Side-chain swaps in a minibinder for a bacterial GCN5-like N-acetyltransferase

A leucine on a surface loop was the most distinctive residue of the site, a hydrophobic side chain set among acidic neighbours. It belonged to the target, a bacterial GCN5-like N-acetyltransferase, and the starting design, a 92-residue minibinder, lay across it. All structures and changes in binding described here were predicted by computation, and none was measured.

Target sequence: MTDDICIEWQVCGFEELTPGLLYELLKLRVDVFVVEQACAYPELDGKDQLADTRHLIGRVQDGSLAAYARILAPGVRFSDISFGRVVVAPLYRKKGLGHLLMKQILAAAGQLWPGCHITISAQTYLTAFYRSHGFVPVSDSYPEDGIDHIDMTHNPV

Starting binder sequence: SPDDEELEDYIKVIELLITQAIIYFKINKEQSLEYLDMAMRIYERFLKRAEELGNEEALEKAEEIKERMKELYYSSGYATPELEEIYNKVLN

In silico complex, binder last:
Amino acid sequence: MTDDICIEWQVCGFEELTPGLLYELLKLRVDVFVVEQACAYPELDGKDQLADTRHLIGRVQDGSLAAYARILAPGVRFSDISFGRVVVAPLYRKKGLGHLLMKQILAAAGQLWPGCHITISAQTYLTAFYRSHGFVPVSDSYPEDGIDHIDMTHNPV
Amino acid sequence: SPDDEELEDYIKVIELLITQAIIYFKINKEQSLEYLDMAMRIYERFLKRAEELGNEEALEKAEEIKERMKELYYSSGYATPELEEIYNKVLN
């Protein structure tokens, strides 16, 4: 039951990020994708400040950052819409927030670029999670920065 | 104050980015330069804001940060055209 946790969702371009919010989201990404995964992979890739990039932010009632994803316009990573940096802050894990975040990503993608497919490079251990949200695999597994990935696609939202 | 909090938040994010640039310097030079590039872009916003507010403490901090970024830039070798543009604006 997640009825005790209200999440306020916000979609921002890079120029709309306050310095405080930018600090919080970057620290969360580094803490999870670099420190926790013990992998010095390229966390910044020049895509955060592109004009059409959207930062999807979920905050709890006290203002703490609880969930985040980065949504990329068609043509940036794939010809389709893409997203990545999908993360739930450690304190808020195992409360169903990952599923809420995924629903928000799909809703945002459908609003921003109607009629477009979505393609992602997903870590393979999350394949069942993405399948449960309508994604299907479209590649074999491949290593990327020491972590196995698989491409998955979703029909237009 | 809200203005002081805003300036402190700028400093926090710039210092995070500089720290990451230093960590990556010998691991992945391209990644180090990506962190430095973002640090320089946020620094430009920070400096402008500190000047608008006339905040002398923040302006002193800005000079300290500028020198740290200068050291990283010159140690890294030549960077992208975008970084060179920011370098000329921020570090000169």
């Amino acid at each position: 039951m997640t009825d005790d946790i209200c999440i306020e969702w916000q979609v921002c371009g890079f120029e709309e990020l306050t310095p405080g919010l930018l600090y919080e989201l970057l620290k969360l990404r580094v803490d999870v994708f670099v420190v926790e995964q013990a992998c010095a992979y390229p966390e910044l890739d020049g895509k955060d400040q592109l004009a059409d990039t959207r930062h999807l932010i979920g905050r709890v009632q006290d203002g703490s950052l609880a969930a985040y994803a980065r949504i990329l316009a068609p043509g940036v990573r794939f010809s389709d819409i893409s997203f990545g940096r999908v993360v739930v802050a450690p304190l808020y894990r195992k409360k169903g927030l990952g599923h809420l975040l995924m629903k928000q990503i799909l809703a945002a993608a459908g609003q921003l670029w109607p009629g477009c497919h979505i393609t992602i490079s997903a870590q393979t251990y999350l394949t069942a999670f993405y399948r449960s949200h309508g994604f299907v695999p479209v590649s074999d597994s491949y290593p990327e920065d020491g972590i196995d990935h698989i491409d998955m696609t979703h029909n237009p939202v | 104050s809200p203005d002081d909090e805003e300036l402190e938040d700028y400093i926090k994010v710039i210092e995070l980015l500089i720290t990451q640039a230093i960590i990556y310097f010998k691991i992945n030079k391209e990644q180090s330069l990506e962190y430095l590039d973002m640090a320089m872009r946020i620094y430009e916003r920070f400096l402008k804001r500190a000047e608008e507010l006339g905040n002398e403490e923040a302006l002193e901090k800005a000079e300290e940060i500028k020198e740290r970024m200068k050291e990283l830039y010159y140690s890294s070798g030549y960077a992208t055209p975008e970084l060179e543009e920011i370098y000329n604006k921020v570090l000169n």

That leucine was Leu44. The binder's second helix crossed it and continued toward the target's Phe14, while the first helix followed a helical stretch of the target from Pro19 to Val30. Each step applied one or more swaps to the template, meaning the best design up to that point. Every swap was in the binder.

Step 1. There was reason to expect that changing leucine 17 to proline made binding far weaker. Leu17, in the first helix, had only grazed the target's Leu26 and Leu44, yet with proline no reliable complex could be modelled. Proline lacks the backbone NH that a helix needs for hydrogen bonding, so distortion of the helix was a likelier cause than the loss of those light contacts. The template was unchanged.

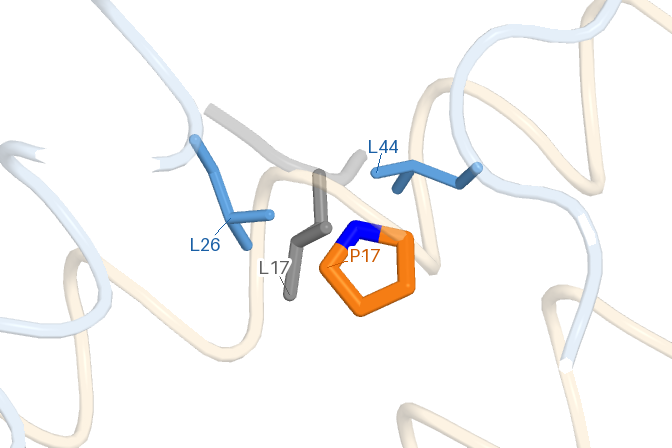
Leucine 17 to proline near the target's Leu26 and Leu44, with the old side chain in gray, the new one in orange and target residues in blue. The close-ups each come from a single predicted structure, whose polar contacts are dashed; the text counts only contacts that most of the models share.

Step 2. After the swap of methionine 38 to phenylalanine, the binder was predicted to hold the target more tightly than the template did. Met38, in the second helix, had rested against the target's Phe14, Leu44 and Asp48. The ring kept Phe14 and Leu44 and reached Leu26 and Gln49 in place of Asp48, probably filling this largely hydrophobic hollow better than a slender, flexible chain. The gain came even though the binder's Ile42 left Phe14 and its Arg45 lost a hydrogen bond to the backbone of the target's Leu17. Phe38 was carried forward.

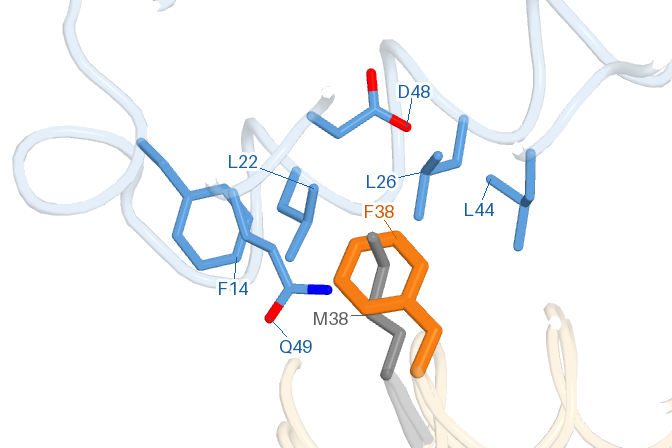
Methionine 38 to phenylalanine among the target's Phe14, Leu22, Leu26, Leu44, Asp48 and Gln49.

Step 3. Between the template and the lysine 12 to valine variant, the better predicted binder was the template, by a wide margin. Lys12, in the first helix, had lain against the target's Tyr23, and the variant had no dependable bound structure to inspect. A lysine's methylene groups can cover an aromatic ring while its charge stays in water. Valine, short and branched next to the backbone, may have suited neither that contact nor the helix. The swap was dropped.

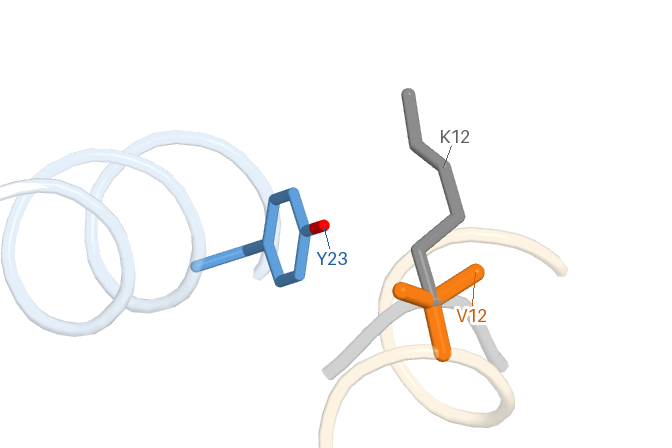
Lysine 12 to valine beside the target's Tyr23.

Step 4. Leucine 16 to isoleucine, phenylalanine 38 to aspartate and arginine 45 to valine together gave what was probably a far worse binder, according to the prediction. No trustworthy complex emerged. In the template, Leu16 had nestled among the target's Tyr23, Leu26 and Lys27, Phe38 had filled the hollow, and Arg45 had leaned on Phe14. Burying an aspartate among hydrophobic side chains was an obvious suspect, but the other swaps both put β-branched residues into helices, so the blame could not be assigned. None was kept.

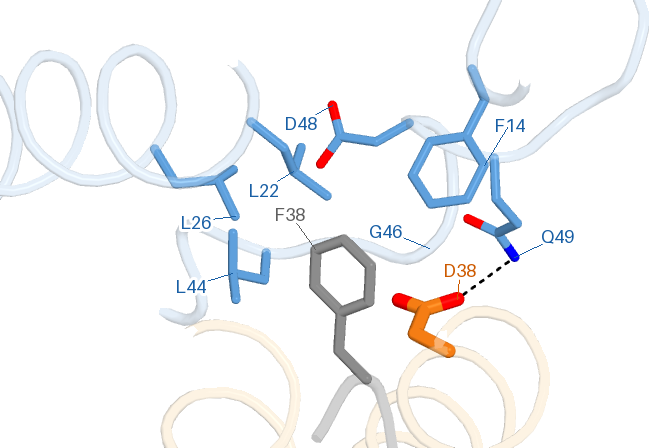
Phenylalanine 38 to aspartate, with the target's Phe14, Leu26, Leu44, Asp48 and Gln49 among the residues drawn.

Step 5. With glutamate 34 changed to asparagine, predicted binding stayed about level. Glu34, in the second helix, had brushed the target's loop at Leu44, Asp45 and Gly46. Asparagine formed a hydrogen bond to the Leu44 backbone. Such a bond often just replaces one made with water, which may explain why it brought no clear benefit. The template kept its glutamate.

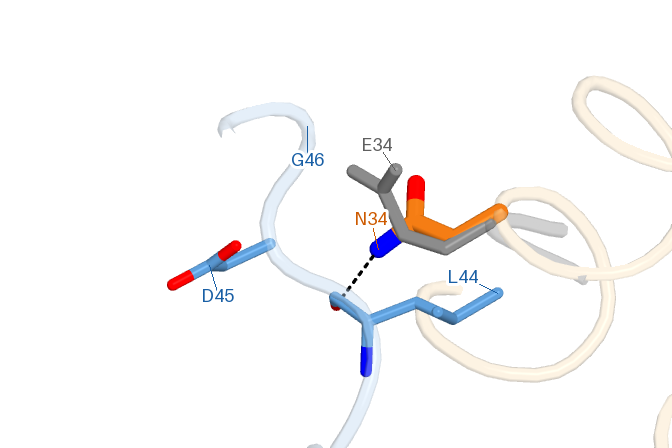
Glutamate 34 to asparagine beside the target's Leu44, Asp45 and Gly46.

Step 6. Changing tyrosine 10 to glycine was expected to make binding weaker. Tyr10, in the first helix, had covered the target's Pro19, which glycine could scarcely reach. Aromatic rings sit well against proline rings, and glycine also loosens helices, so both lost surface and added flexibility could have contributed. Tyr10 stayed.

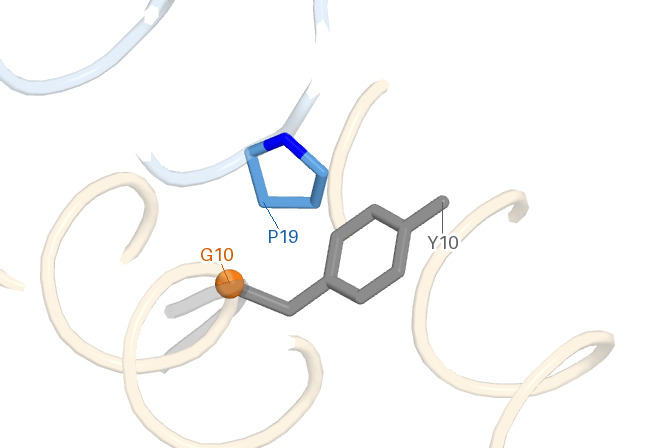
Tyrosine 10 to glycine next to the target's Pro19.

Step 7. After glutamate 34 to methionine, the modelled binder gripped the target more tightly than the template did. Where glutamate had only skimmed the loop, methionine settled against the target's Leu44 and Asp45. The swap also removed a negative charge near Asp45, but asparagine had done that without a clear gain, so hydrophobic contact was the more plausible explanation. Met34 joined Phe38 in the template.

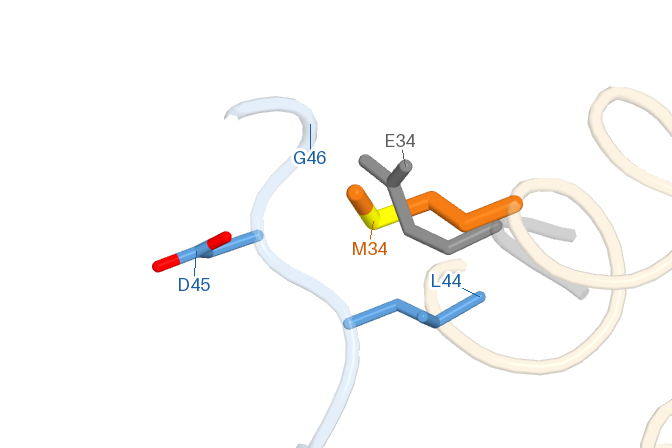
Glutamate 34 to methionine at the target's Leu44, Asp45 and Gly46.

Step 8. Of the template and a variant with leucine 17 to threonine, glutamine 31 to asparagine and arginine 41 to serine, neither was the clearly better predicted binder. Thr17 grazed the target's Leu44 instead of Leu26. In the second helix, Gln31 had touched the target's Pro42 and Leu44 and hydrogen-bonded to the Leu44 backbone; the shorter Asn31 kept Pro42 and bonded to the backbone of Ala40. Ser41 made a hydrogen bond to the target's Gln49, which arginine had only brushed. Meanwhile the binder's Tyr24 shifted to the target's Val34, giving up Ala40 and its bond to the Tyr41 backbone, and the binder's Ile27 also left Ala40. Gains and losses may have cancelled, and the template stood.

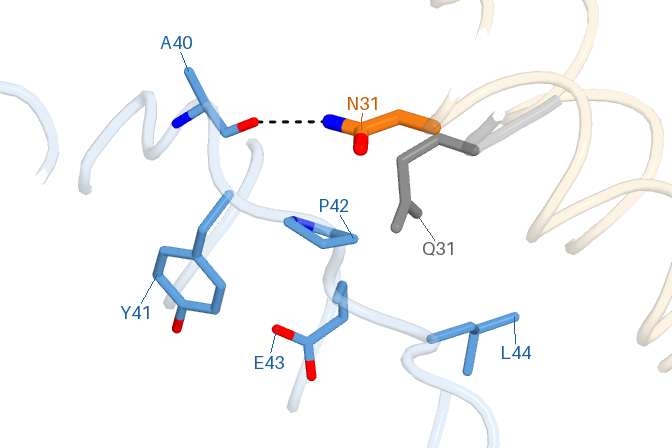
Glutamine 31 to asparagine along the target's loop from Ala40 to Leu44.

Step 9. The swap of glutamine 20 to methionine was probably a neutral change in predicted binding. Both side chains lay against the target's Val30 from the first helix. They are similar in length, and the contact apparently depended little on whether the tip was polar. Gln20 remained in the template.

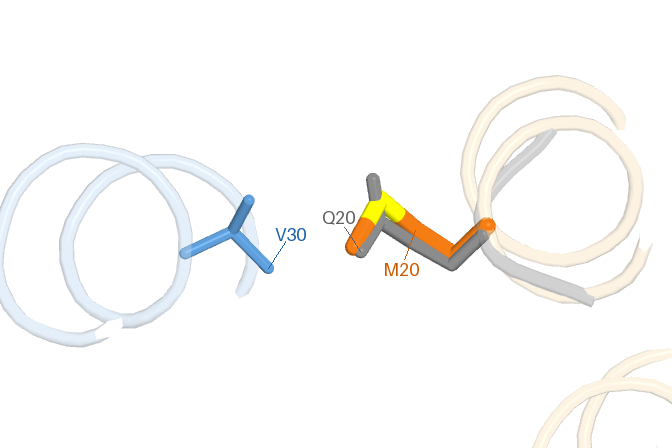
Glutamine 20 to methionine beside the target's Val30.

Step 10. Given tyrosine 78 to glutamate, computed binding held roughly steady. This position sat in a binder loop, and neither residue had any lasting contact with the target, which plausibly explained why so different a side chain mattered so little. The swap was not adopted.

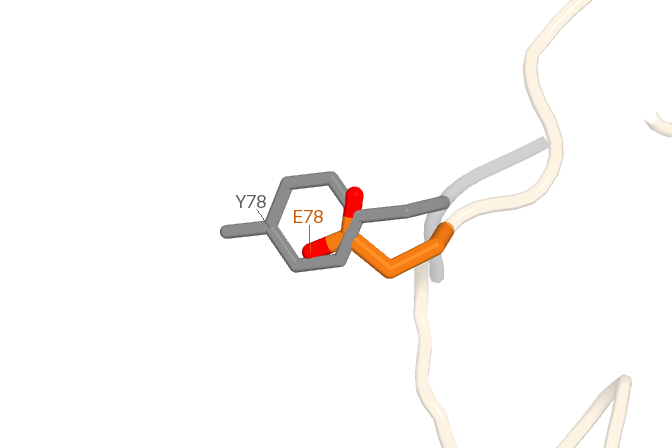
Tyrosine 78 to glutamate, with no target residue near enough to be drawn.

Step 11. There were grounds to expect that lysine 12 to asparagine, leucine 17 to methionine and arginine 45 to isoleucine together weakened binding. Asn12 still met the target's Tyr23, and Met17 made fuller contact with Leu26 than leucine had. Arg45, in the second helix, had by now combined its Phe14 contact with a salt bridge to the target's Glu15, and isoleucine kept neither. That was the most visible loss, although the swaps were not tested separately. All were discarded.

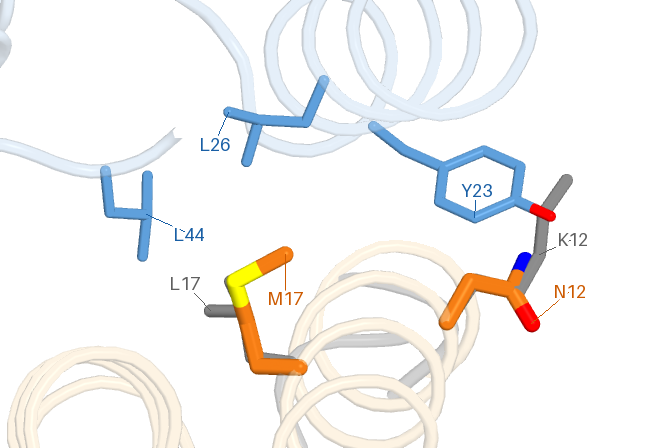
Lysine 12 to asparagine and leucine 17 to methionine, with the target's Tyr23, Leu26 and Leu44.

Step 12. After aspartate 4 to glutamate, methionine 34 to glutamate and phenylalanine 38 to methionine, the binder was predicted to hold the target more loosely than the template did. Position 4 stayed clear of the target either way. Glu34 kept the target's Leu44 but not Asp45, and Met38 gave up Leu26 and Gln49 while returning to Asp48. The binder's Ile42 regained Phe14, and its Ile27 lost Ala40. The result was consistent with undoing the swaps of steps 2 and 7, and the template was retained.

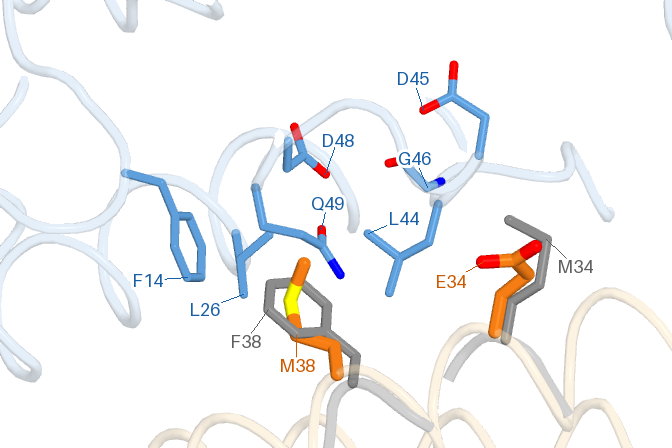
Phenylalanine 38 to methionine and methionine 34 to glutamate, near the target's Phe14, Leu26, Leu44, Asp45, Asp48 and Gln49.

Step 13. Between the template and a variant with glutamine 20 to methionine, isoleucine 23 to tyrosine and arginine 45 to lysine, the better predicted binder was the variant. Met20 stayed on the target's Val30. In the first helix, Ile23 had made no sustained contact, whereas the longer tyrosine reached the target's Val34. Lys45 preserved the salt bridge to Glu15 without arginine's Phe14 contact, and the binder's Ile27 left Ala40. Because Met20 alone had been neutral, the new tyrosine contact was an attractive explanation, but it could not be separated from the lysine or from a joint effect. All three swaps entered the template.

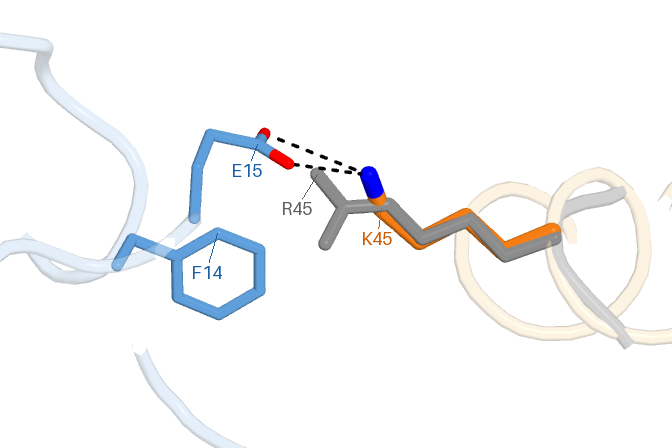
Arginine 45 to lysine near the target's Phe14 and Glu15.

Step 14. Changing tyrosine 35 to leucine gave a probably worse binder in the calculation. Both residues touched the target's Leu44 from the second helix, but the neighbouring contacts suffered. The binder's Met34 came off Leu44, its Tyr23 came off the target's Val34, and its Gln31 lost a hydrogen bond to the backbone of the target's Glu43. The larger ring may have helped seat both helices against the target. Tyr35 stayed.

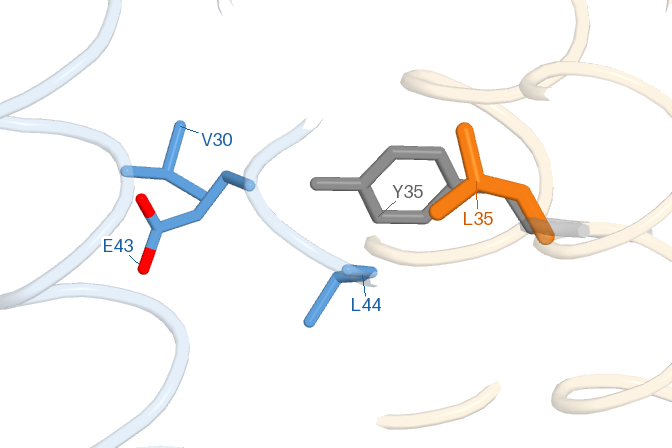
Tyrosine 35 to leucine with the target's Val30, Glu43 and Leu44.

Step 15. With tyrosine 23 to leucine, methionine 34 to glutamine and phenylalanine 38 to methionine, predicted binding dropped. Leu23 no longer reached the target's Val34, Gln34 only skimmed the Leu44 loop, and Met38 kept Leu44 and Gln49 but lost Phe14 and Leu26. New contacts from the binder's Val13 to Pro19 and from its Ile42 to Phe14 evidently did not compensate. Each swap gave up hydrophobic contact, so none could be singled out, and none was kept.

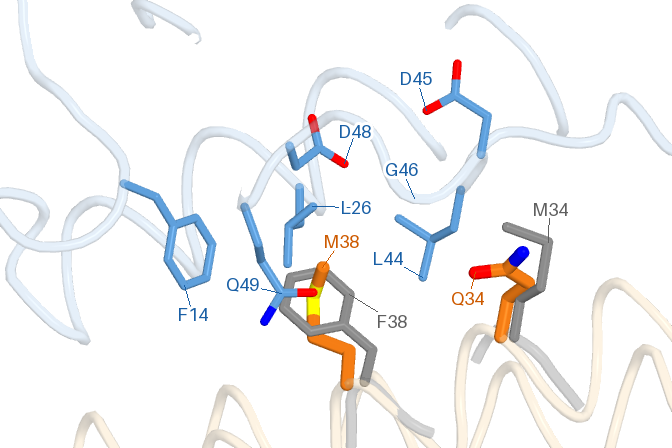
Phenylalanine 38 to methionine and methionine 34 to glutamine, with the target's Phe14, Leu26, Leu44, Asp45 and Gln49 among the residues drawn.

Step 16. Changing methionine 34 to leucine was expected to make binding neither stronger nor weaker. Leucine still rested on the target's Leu44 but no longer on Asp45. Alongside the polar residues tried here, this suggested that a hydrophobic side chain against Leu44 mattered more than the Asp45 contact. Met34 remained.

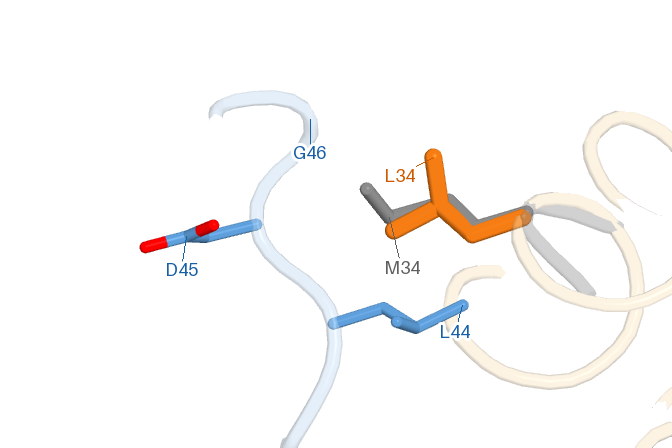
Methionine 34 to leucine beside the target's Leu44, Asp45 and Gly46.

The best design overall was the template from step 13, which differed from the start at Met20, Tyr23, Met34, Phe38 and Lys45. Its interface was modelled with confidence, and it was predicted to bind far better than the starting design.

Final binder sequence: SPDDEELEDYIKVIELLITMAIYYFKINKEQSLMYLDFAMRIYEKFLKRAEELGNEEALEKAEEIKERMKELYYSSGYATPELEEIYNKVLN

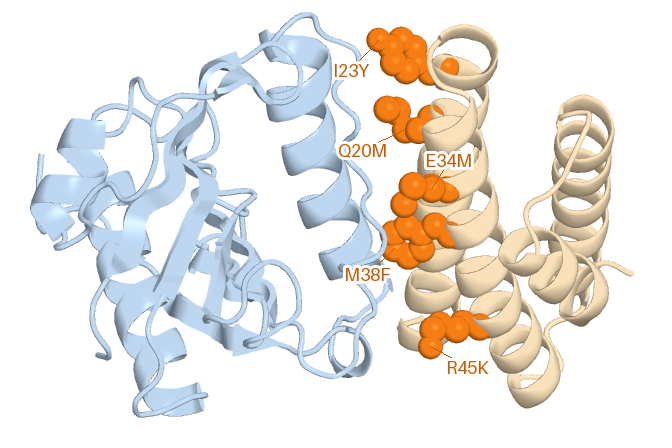
The whole final complex, with the target in pale blue, the binder in pale orange and the side chains that differ from the start as orange spheres.

The predictions favored a binder that surrounded the target's Leu44 with hydrophobic side chains: phenylalanine at binder position 38, reaching on to Phe14 and Leu26, methionine or leucine at 34, and tyrosine rather than leucine at 35. Along the target's helix they favored keeping the binder's Tyr10 on Pro19 and its Lys12 on the target's Tyr23, with Val13 and Leu16 completing that face, while position 20 accepted glutamine or methionine. The binder's Tyr24 and Gln31 supplied hydrogen bonds to the loop backbone, though a rearranged set did about as well. A tyrosine at 23 reaching the target's Val34 and a positive charge at 45 facing Glu15 were also favored, on the weaker evidence of combined swaps. The predictions argued against proline at 17, glycine at 10, valine at 12 and, less certainly, an acid in the hollow at 38, and they showed no clear gain from a polar replacement at 34 or a swap at the distant position 78.